Researcher: Which surface of the HTH-type transcriptional repressor ComR does this 64-residue minibinder cover?

Target sequence: MGRPRQFDPETAVDQAMEVFWRKGYAGTTPQDLVDALGIGKGSLYNAFGSKHALFERALRRYRDTQAQRLIALFESEGPVKERLRAALELLVALDFADPDRRGCMAVNAAAELAGTDPTSSELVREMFARTESALQALVEEGKRSGEIAPNRNAACVGSLLLNTVVGLRVTARVAEGPEGTHRTIRAVLDLL

Starting binder: MSLSEKEKKKKRKKKANKKYYKILQEFQEDIIRLDKEGASKEEWNKLKEAILKSAEDYEEALSQ

Folding the sequences together gives this model.
Amino acid sequence: MGRPRQFDPETAVDQAMEVFWRKGYAGTTPQDLVDALGIGKGSLYNAFGSKHALFERALRRYRDTQAQRLIALFESEGPVKERLRAALELLVALDFADPDRRGCMAVNAAAELAGTDPTSSELVREMFARTESALQALVEEGKRSGEIAPNRNAACVGSLLLNTVVGLRVTARVAEGPEGTHRTIRAVLDLL
Amino acid sequence: MSLSEKEKKKKRKKKANKKYYKILQEFQEDIIRLDKEGASKEEWNKLKEAILKSAEDYEEALSQ
């Protein structure tokens, strides 16, 4: 008796995440997913419903496994500026060591799907909001500790830092080397 | 800057980048491992210190 090949849906979502992260939503074909997951097209759609539904799950997986690292460093121990620098330097490691220069799946999704996919846009907006809130909280902590000038508006600085992170994740994809990113990190820390 | 000086600067940057990229690859592997293992605060702090030190060494190498 022949049986369908079993697969682990969570592993399949991880594999799909890697494909979507490298190729983007529109650039990923159903065949790309079939090849990466090692399951038939029928099994793929039966399990996940659509390419878009699988992309949404992959983006949530990215949030829960990849994007959370940055927030963890903001919430670590030690001086606020040291934590901020370490988090930004983590981005250098993630982006420049990546042979595919994939950048950030959330930032890439925002750029690709702006205004055309409300569900994915809402998820990316949530991810940006979480990062901005963590940055704002970090600035508020720095003001209380005396590391950051008390006259800084934490919400404004948090917004600036979020957009700096977003920008760095994009420019690293095309940069010849990390020198420019290090220069931006120094500038950010000097302004606080 | 003369052509010779441009070539010398390019060689120094390429050498510094090559060394630094190897270190960054090791950090990426460490980050993945520490995430999977549910690593302690102490292990994360050691990685944080290594990342910061390596960034400073790279910047210094570029300024030489």

Modeller: Its two helices lie across a mostly helical face, where hydrophobic target residues such as L90, V92 and F96 sit among charged ones, including R69, E82, R85 and R186. All structures and outcomes here are computed, not measured. Each binder mutant is compared with the baseline, the best design so far.

Researcher: What do Y21F, I51M and L62H do together?

Modeller: They are predicted to destabilize the complex, so the baseline stays. Binder Y21 rests against target F96 and P178 and hydrogen-bonds to R101 and the E176 backbone, bonds that phenylalanine cannot make. Binder I51 and L62 touch target E89 and E179. With no reliable placement for the mutant, the cause remains open.

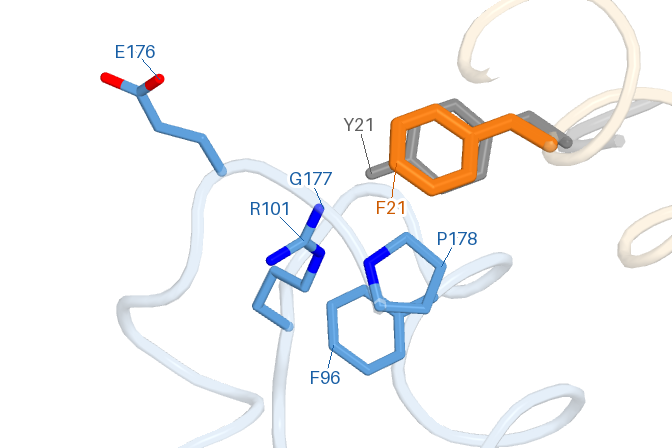
Y21F near target F96, R101, E176 and P178, with the old side chain gray, the new one orange and target residues blue. Here and below, any dashes link polar atoms that lie close in one sampled model; a bond that most other predictions lack is treated as absent in the text.

Researcher: And L52M?

Modeller: It comes out behind in the prediction. On the second helix, L52 nestles against target E82, R85 and A86. Methionine keeps the latter two and gains a backbone hydrogen bond to R85, but leaves E82. Other contacts disappear, including the salt bridge from binder E59 to target R85. Leucine's compact shape may fit better.

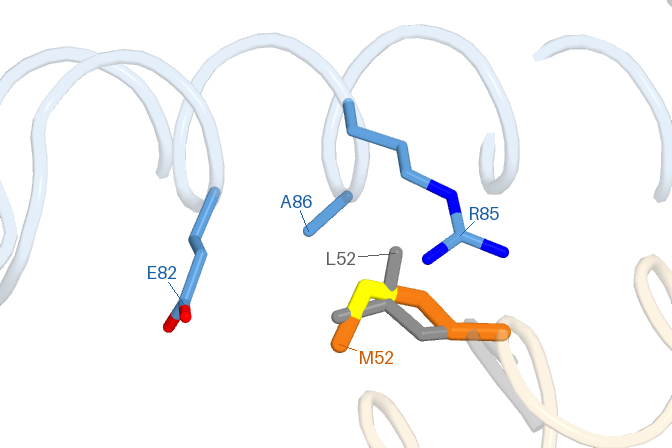
L52M beside target E82, R85 and A86.

Researcher: How does E59F fare?

Modeller: It is predicted to be severely damaging. Binder E59 forms salt bridges with target R85 and R186, despite the like charge of target E89 nearby. The mutant's position is uncertain, but a neutral ring cannot pair with those arginines, which probably explains the loss.

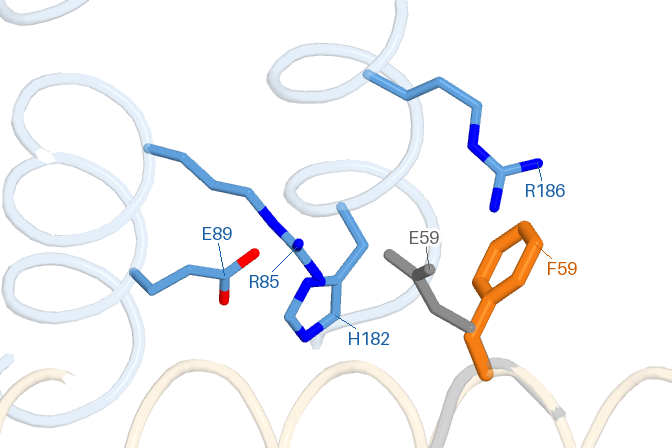
E59F with target R85, E89, H182 and R186.

Researcher: What about K13Y, F27Y and I51E?

Modeller: This mutant falls far behind in the prediction, without a dependable binding mode. It gives up the salt bridge from binder K13 to target E179, and puts an acid where binder I51 meets target E89, perhaps causing repulsion. Binder F27 only grazes target A93. Their effects cannot be separated.

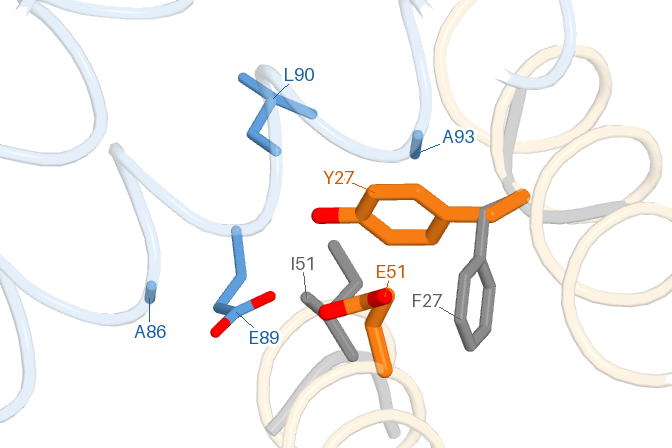
I51E and F27Y, laid onto the earlier design's pose, near target A86, E89, L90 and A93.

Researcher: Suppose we combine Y20F, Y21G and E59R?

Modeller: That is predicted to be strongly deleterious. No trustworthy arrangement emerges, but each change could hurt. Binder position 20 loses the hydroxyl for hydrogen bonding to target H182, position 21 loses its whole side chain, and position 59 brings positive charge toward two target arginines.

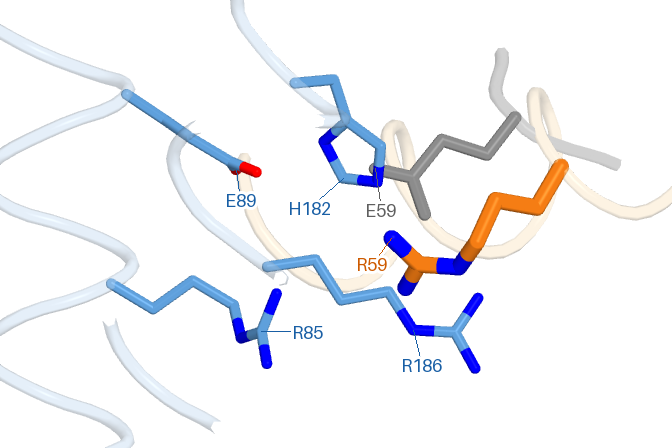
E59R among target R85, E89, H182 and R186.

Researcher: What happens with K48V, E59D and L62R?

Modeller: They are predicted to destabilize the complex greatly, leaving its geometry unclear. Binder K48 pairs with target E82, hydrogen-bonds to the E77 backbone and touches A86; valine lacks its charge and reach. Aspartate may be too short for the target arginines, and L62R alters the contact with target E179. None is tested alone here.

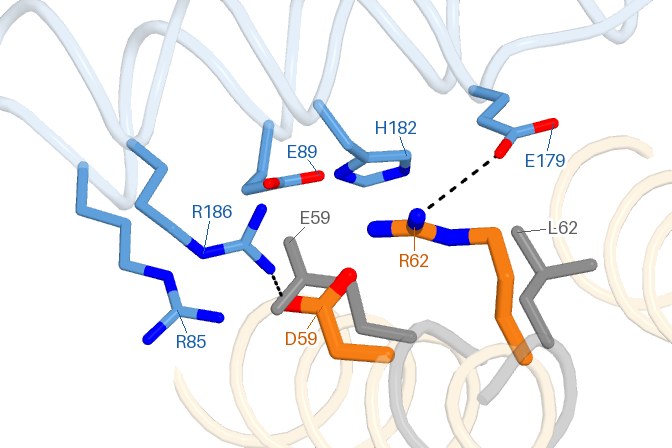
E59D and L62R near target R85, E179 and R186.

Researcher: And N17M, I32Q and K41Y?

Modeller: The prediction puts them well behind, with no settled pose. Binder K41 has a salt bridge to target E77 that tyrosine cannot replace. Binder N17 merely brushes target G177 and P178, as I32 does R69. These few contacts do not clearly explain so large a drop.

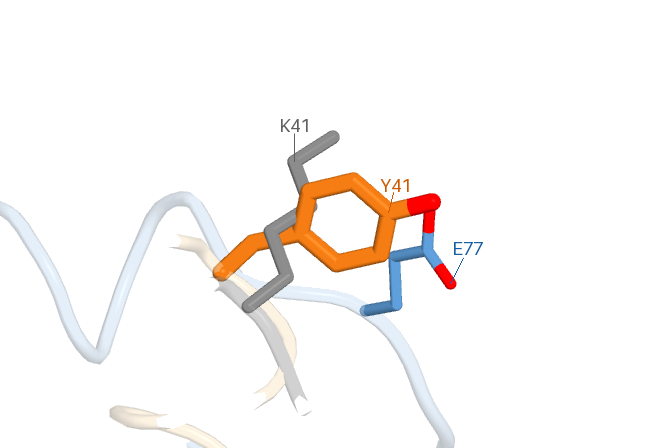
K41Y beside target E77.

Researcher: What does K48Q do?

Modeller: It is predicted to be highly damaging, and the binder is no longer reliably placed. Glutamine can donate hydrogen bonds, but it is shorter than lysine and uncharged. This single mutation suggests that a long, positive side chain matters between target E82 and the E77 backbone.

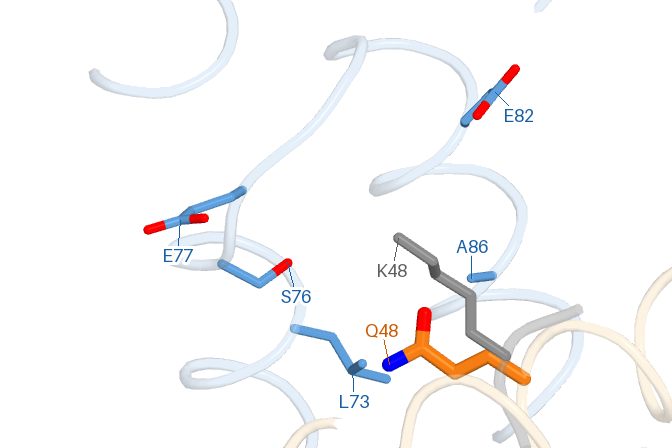
K48Q with target L73, S76, E77, E82 and A86.

Researcher: How about L52F?

Modeller: It is predicted to be deleterious. The mutant has no convincing pose to inspect, but a rigid ring may be too bulky for leucine's spot against target E82, R85 and A86. Together with methionine's result, that suggests hydrophobicity alone is insufficient.

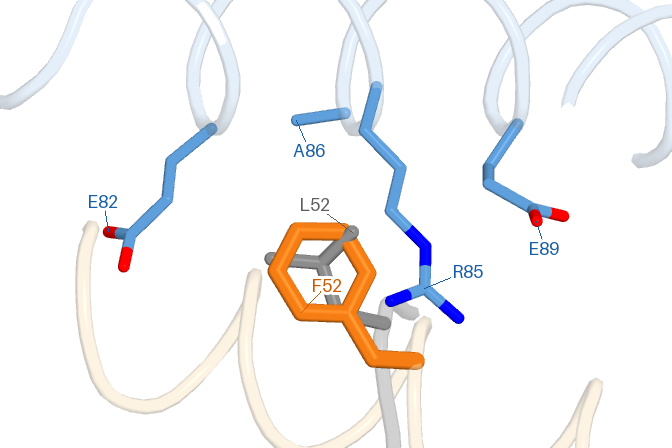
L52F near target E82, R85, A86 and E89.

Researcher: What comes of N17Y, L24H and L52E?

Modeller: They come out far behind in the prediction, and the interface is unresolved. A polar histidine replaces the leucine lying on target V92 and A93, an acid replaces the leucine beside target E82, and a peripheral asparagine becomes bulkier. Poorer packing and repulsion are both plausible.

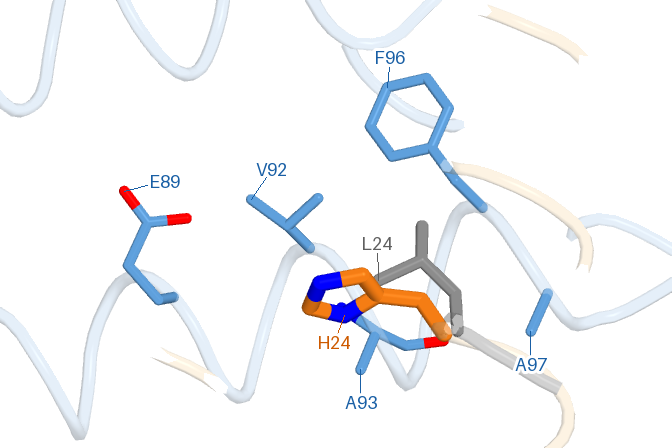
L24H, laid onto the earlier design's pose, near target V92, A93 and F96.

Researcher: And K13L, E56D and S63A?

Modeller: These are predicted to stabilize the complex, and all three enter the baseline. Binder L13 trades lysine's salt bridge with target E179 for packing. Binder E56 hardly reaches target R85, whereas D56 forms a salt bridge with it. Binder position 63 has no lasting contact either way. Meanwhile binder N45 engages target E77, and binder K41 loses its salt bridge there. The new pairing with R85 may help, but the credit belongs to the group.

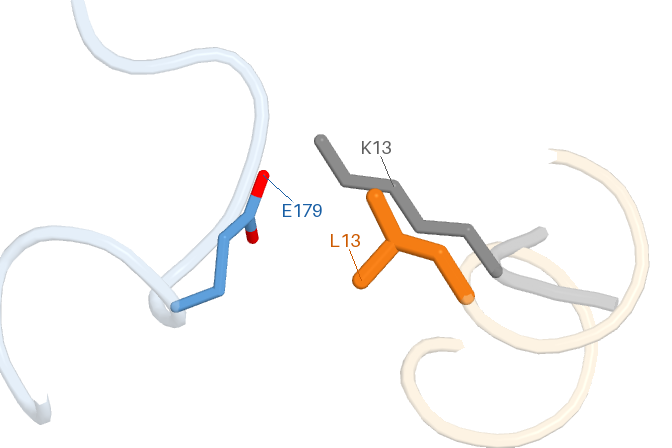
K13L beside target E179.

Researcher: What do K48L, D56H and L62A do?

Modeller: They are predicted to be very damaging, and no clear pose remains. The mutations remove the binder charges paired with target E82 and R85, and trim a leucine that now scarcely meets target E179. The result fits a need for charge at position 48 without isolating it.

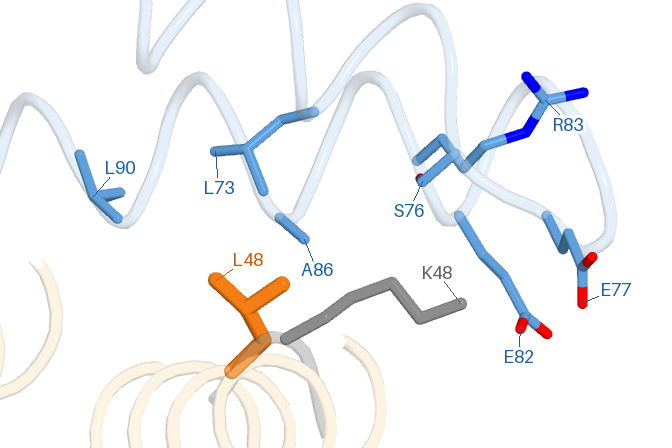
K48L with target L73, E77, E82 and A86.

Researcher: How does D35E compare?

Modeller: It is predicted to be beneficial and joins the baseline. On the first helix, aspartate already lies against target R69 and forms a salt bridge with it. Glutamate keeps both contacts and adds a hydrogen bond to that residue's backbone, probably thanks to its extra methylene. Binder N17 also gains a hydrogen bond to target E179.

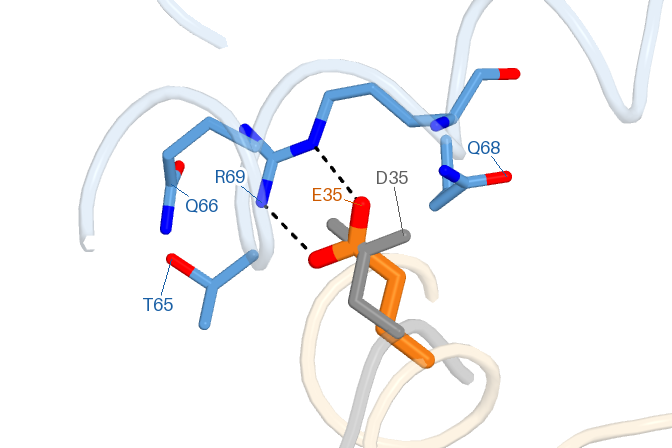
D35E near target T65, Q66, Q68 and R69.

Researcher: What about E35Q, I51S and Y58W?

Modeller: The combination is predicted to destabilize the complex sharply. Binder Q35 makes backbone hydrogen bonds with target Q66 and R69, but the salt bridge is gone. Binder S51 keeps target E89 and loses L90, while binder W58 leaves target P178 and reaches R183. The binder shifts, and its Y20 separates from target H182. Lost charge and altered packing may both contribute.

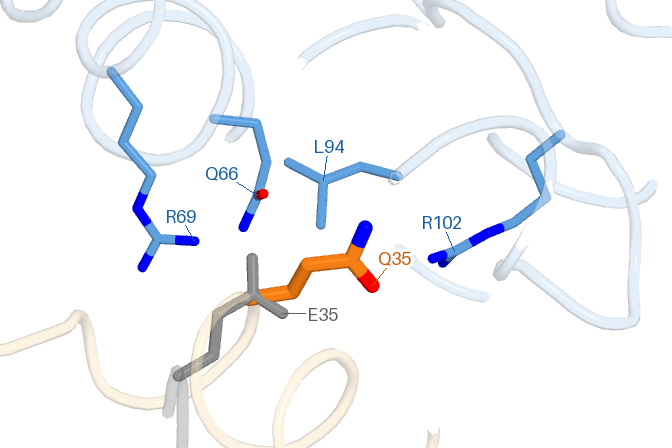
E35Q, with the old binder laid onto the new pose, near target Q66, R69, L94 and R102.

Researcher: And N45T, L52F and D56E?

Modeller: That mutant lands far behind in the prediction and cannot be placed with confidence. L52F is already unfavorable alone in the starting design. Threonine may also miss the hydrogen bond from binder N45 to the target E77 backbone, and D56E restores a glutamate that previously made little contact with target R85.

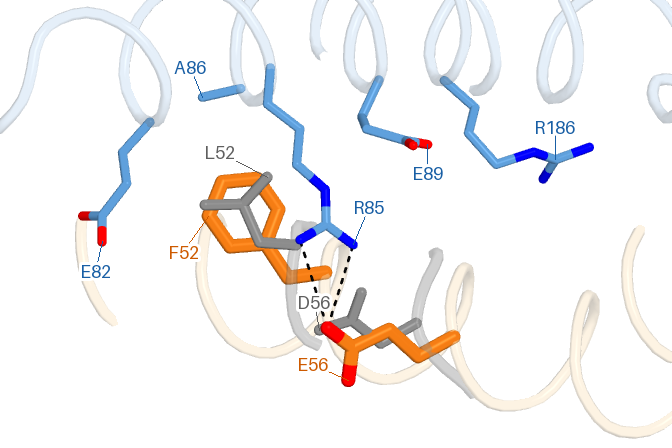
L52F and D56E near target E82, R85, A86 and R186.

Researcher: What is the outcome of Q25K, F27I and Q28K?

Modeller: They are predicted to be advantageous, and the baseline takes all three. Binder I27 sits against target A93, which phenylalanine only skims. Binder K28 lies along target L94 and A97, giving up glutamine's hydrogen bond to the L94 backbone and approaching the like-charged R102. Binder position 25 stays marginal to target A97, and N17 loses its bond to target E179. Better nonpolar packing may outweigh those costs, though no mutation is isolated.

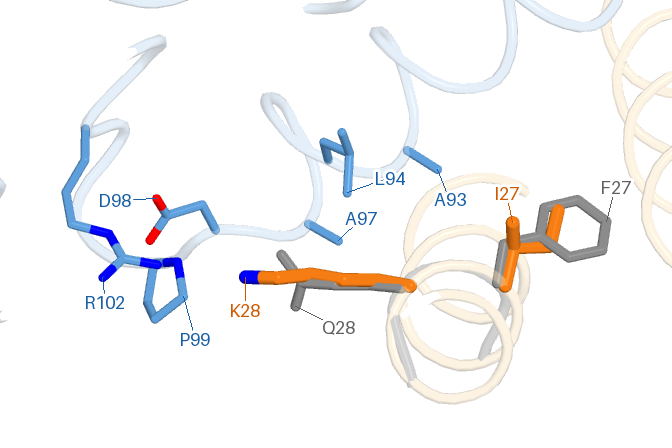
Q28K and F27I near target A93, L94, A97 and R102.

Researcher: Which design is best overall?

Modeller: The one carrying K13L, Q25K, F27I, Q28K, D35E, E56D and S63A. It comes out far ahead of the start in the prediction, with a confidently modelled interface.

Final binder: MSLSEKEKKKKRLKKANKKYYKILKEIKEDIIRLEKEGASKEEWNKLKEAILKSADDYEEALAQ

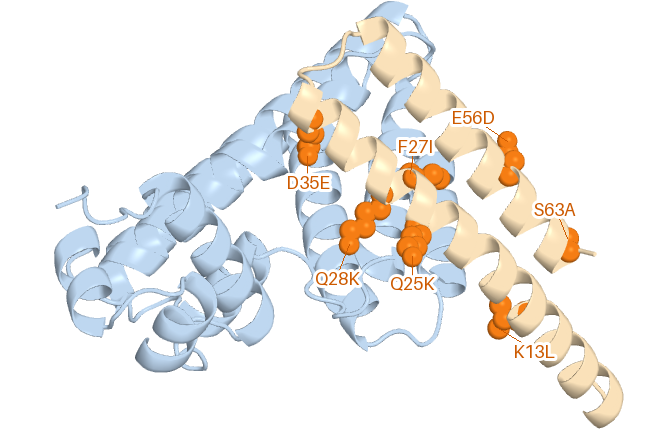
The final complex, with the target pale blue, the binder pale orange and side chains that differ from the start as orange spheres.

Researcher: So what does this target want from a binder?

Modeller: The predictions favor charges that match the target and can reach it. Single mutations support binder E35 at target R69, K48 at E82 and the E77 backbone, and E59 at R85 and R186. They also favor binder L52 over methionine or phenylalanine against target A86.

Other preferences rest on grouped mutations and modelled contacts, so are less certain. These include binder D56 at target R85, hydrogen-bonding tyrosines at binder positions 20 and 21 around target P178, and Y58 packing alongside. Aliphatic binder residues at 24, 27, 31 and 51 suit the target patch from L90 to L94.

The predictions argue against removing the charges at binder positions 48 and 59 or enlarging position 52, and more tentatively against polar replacements at 24 and 51.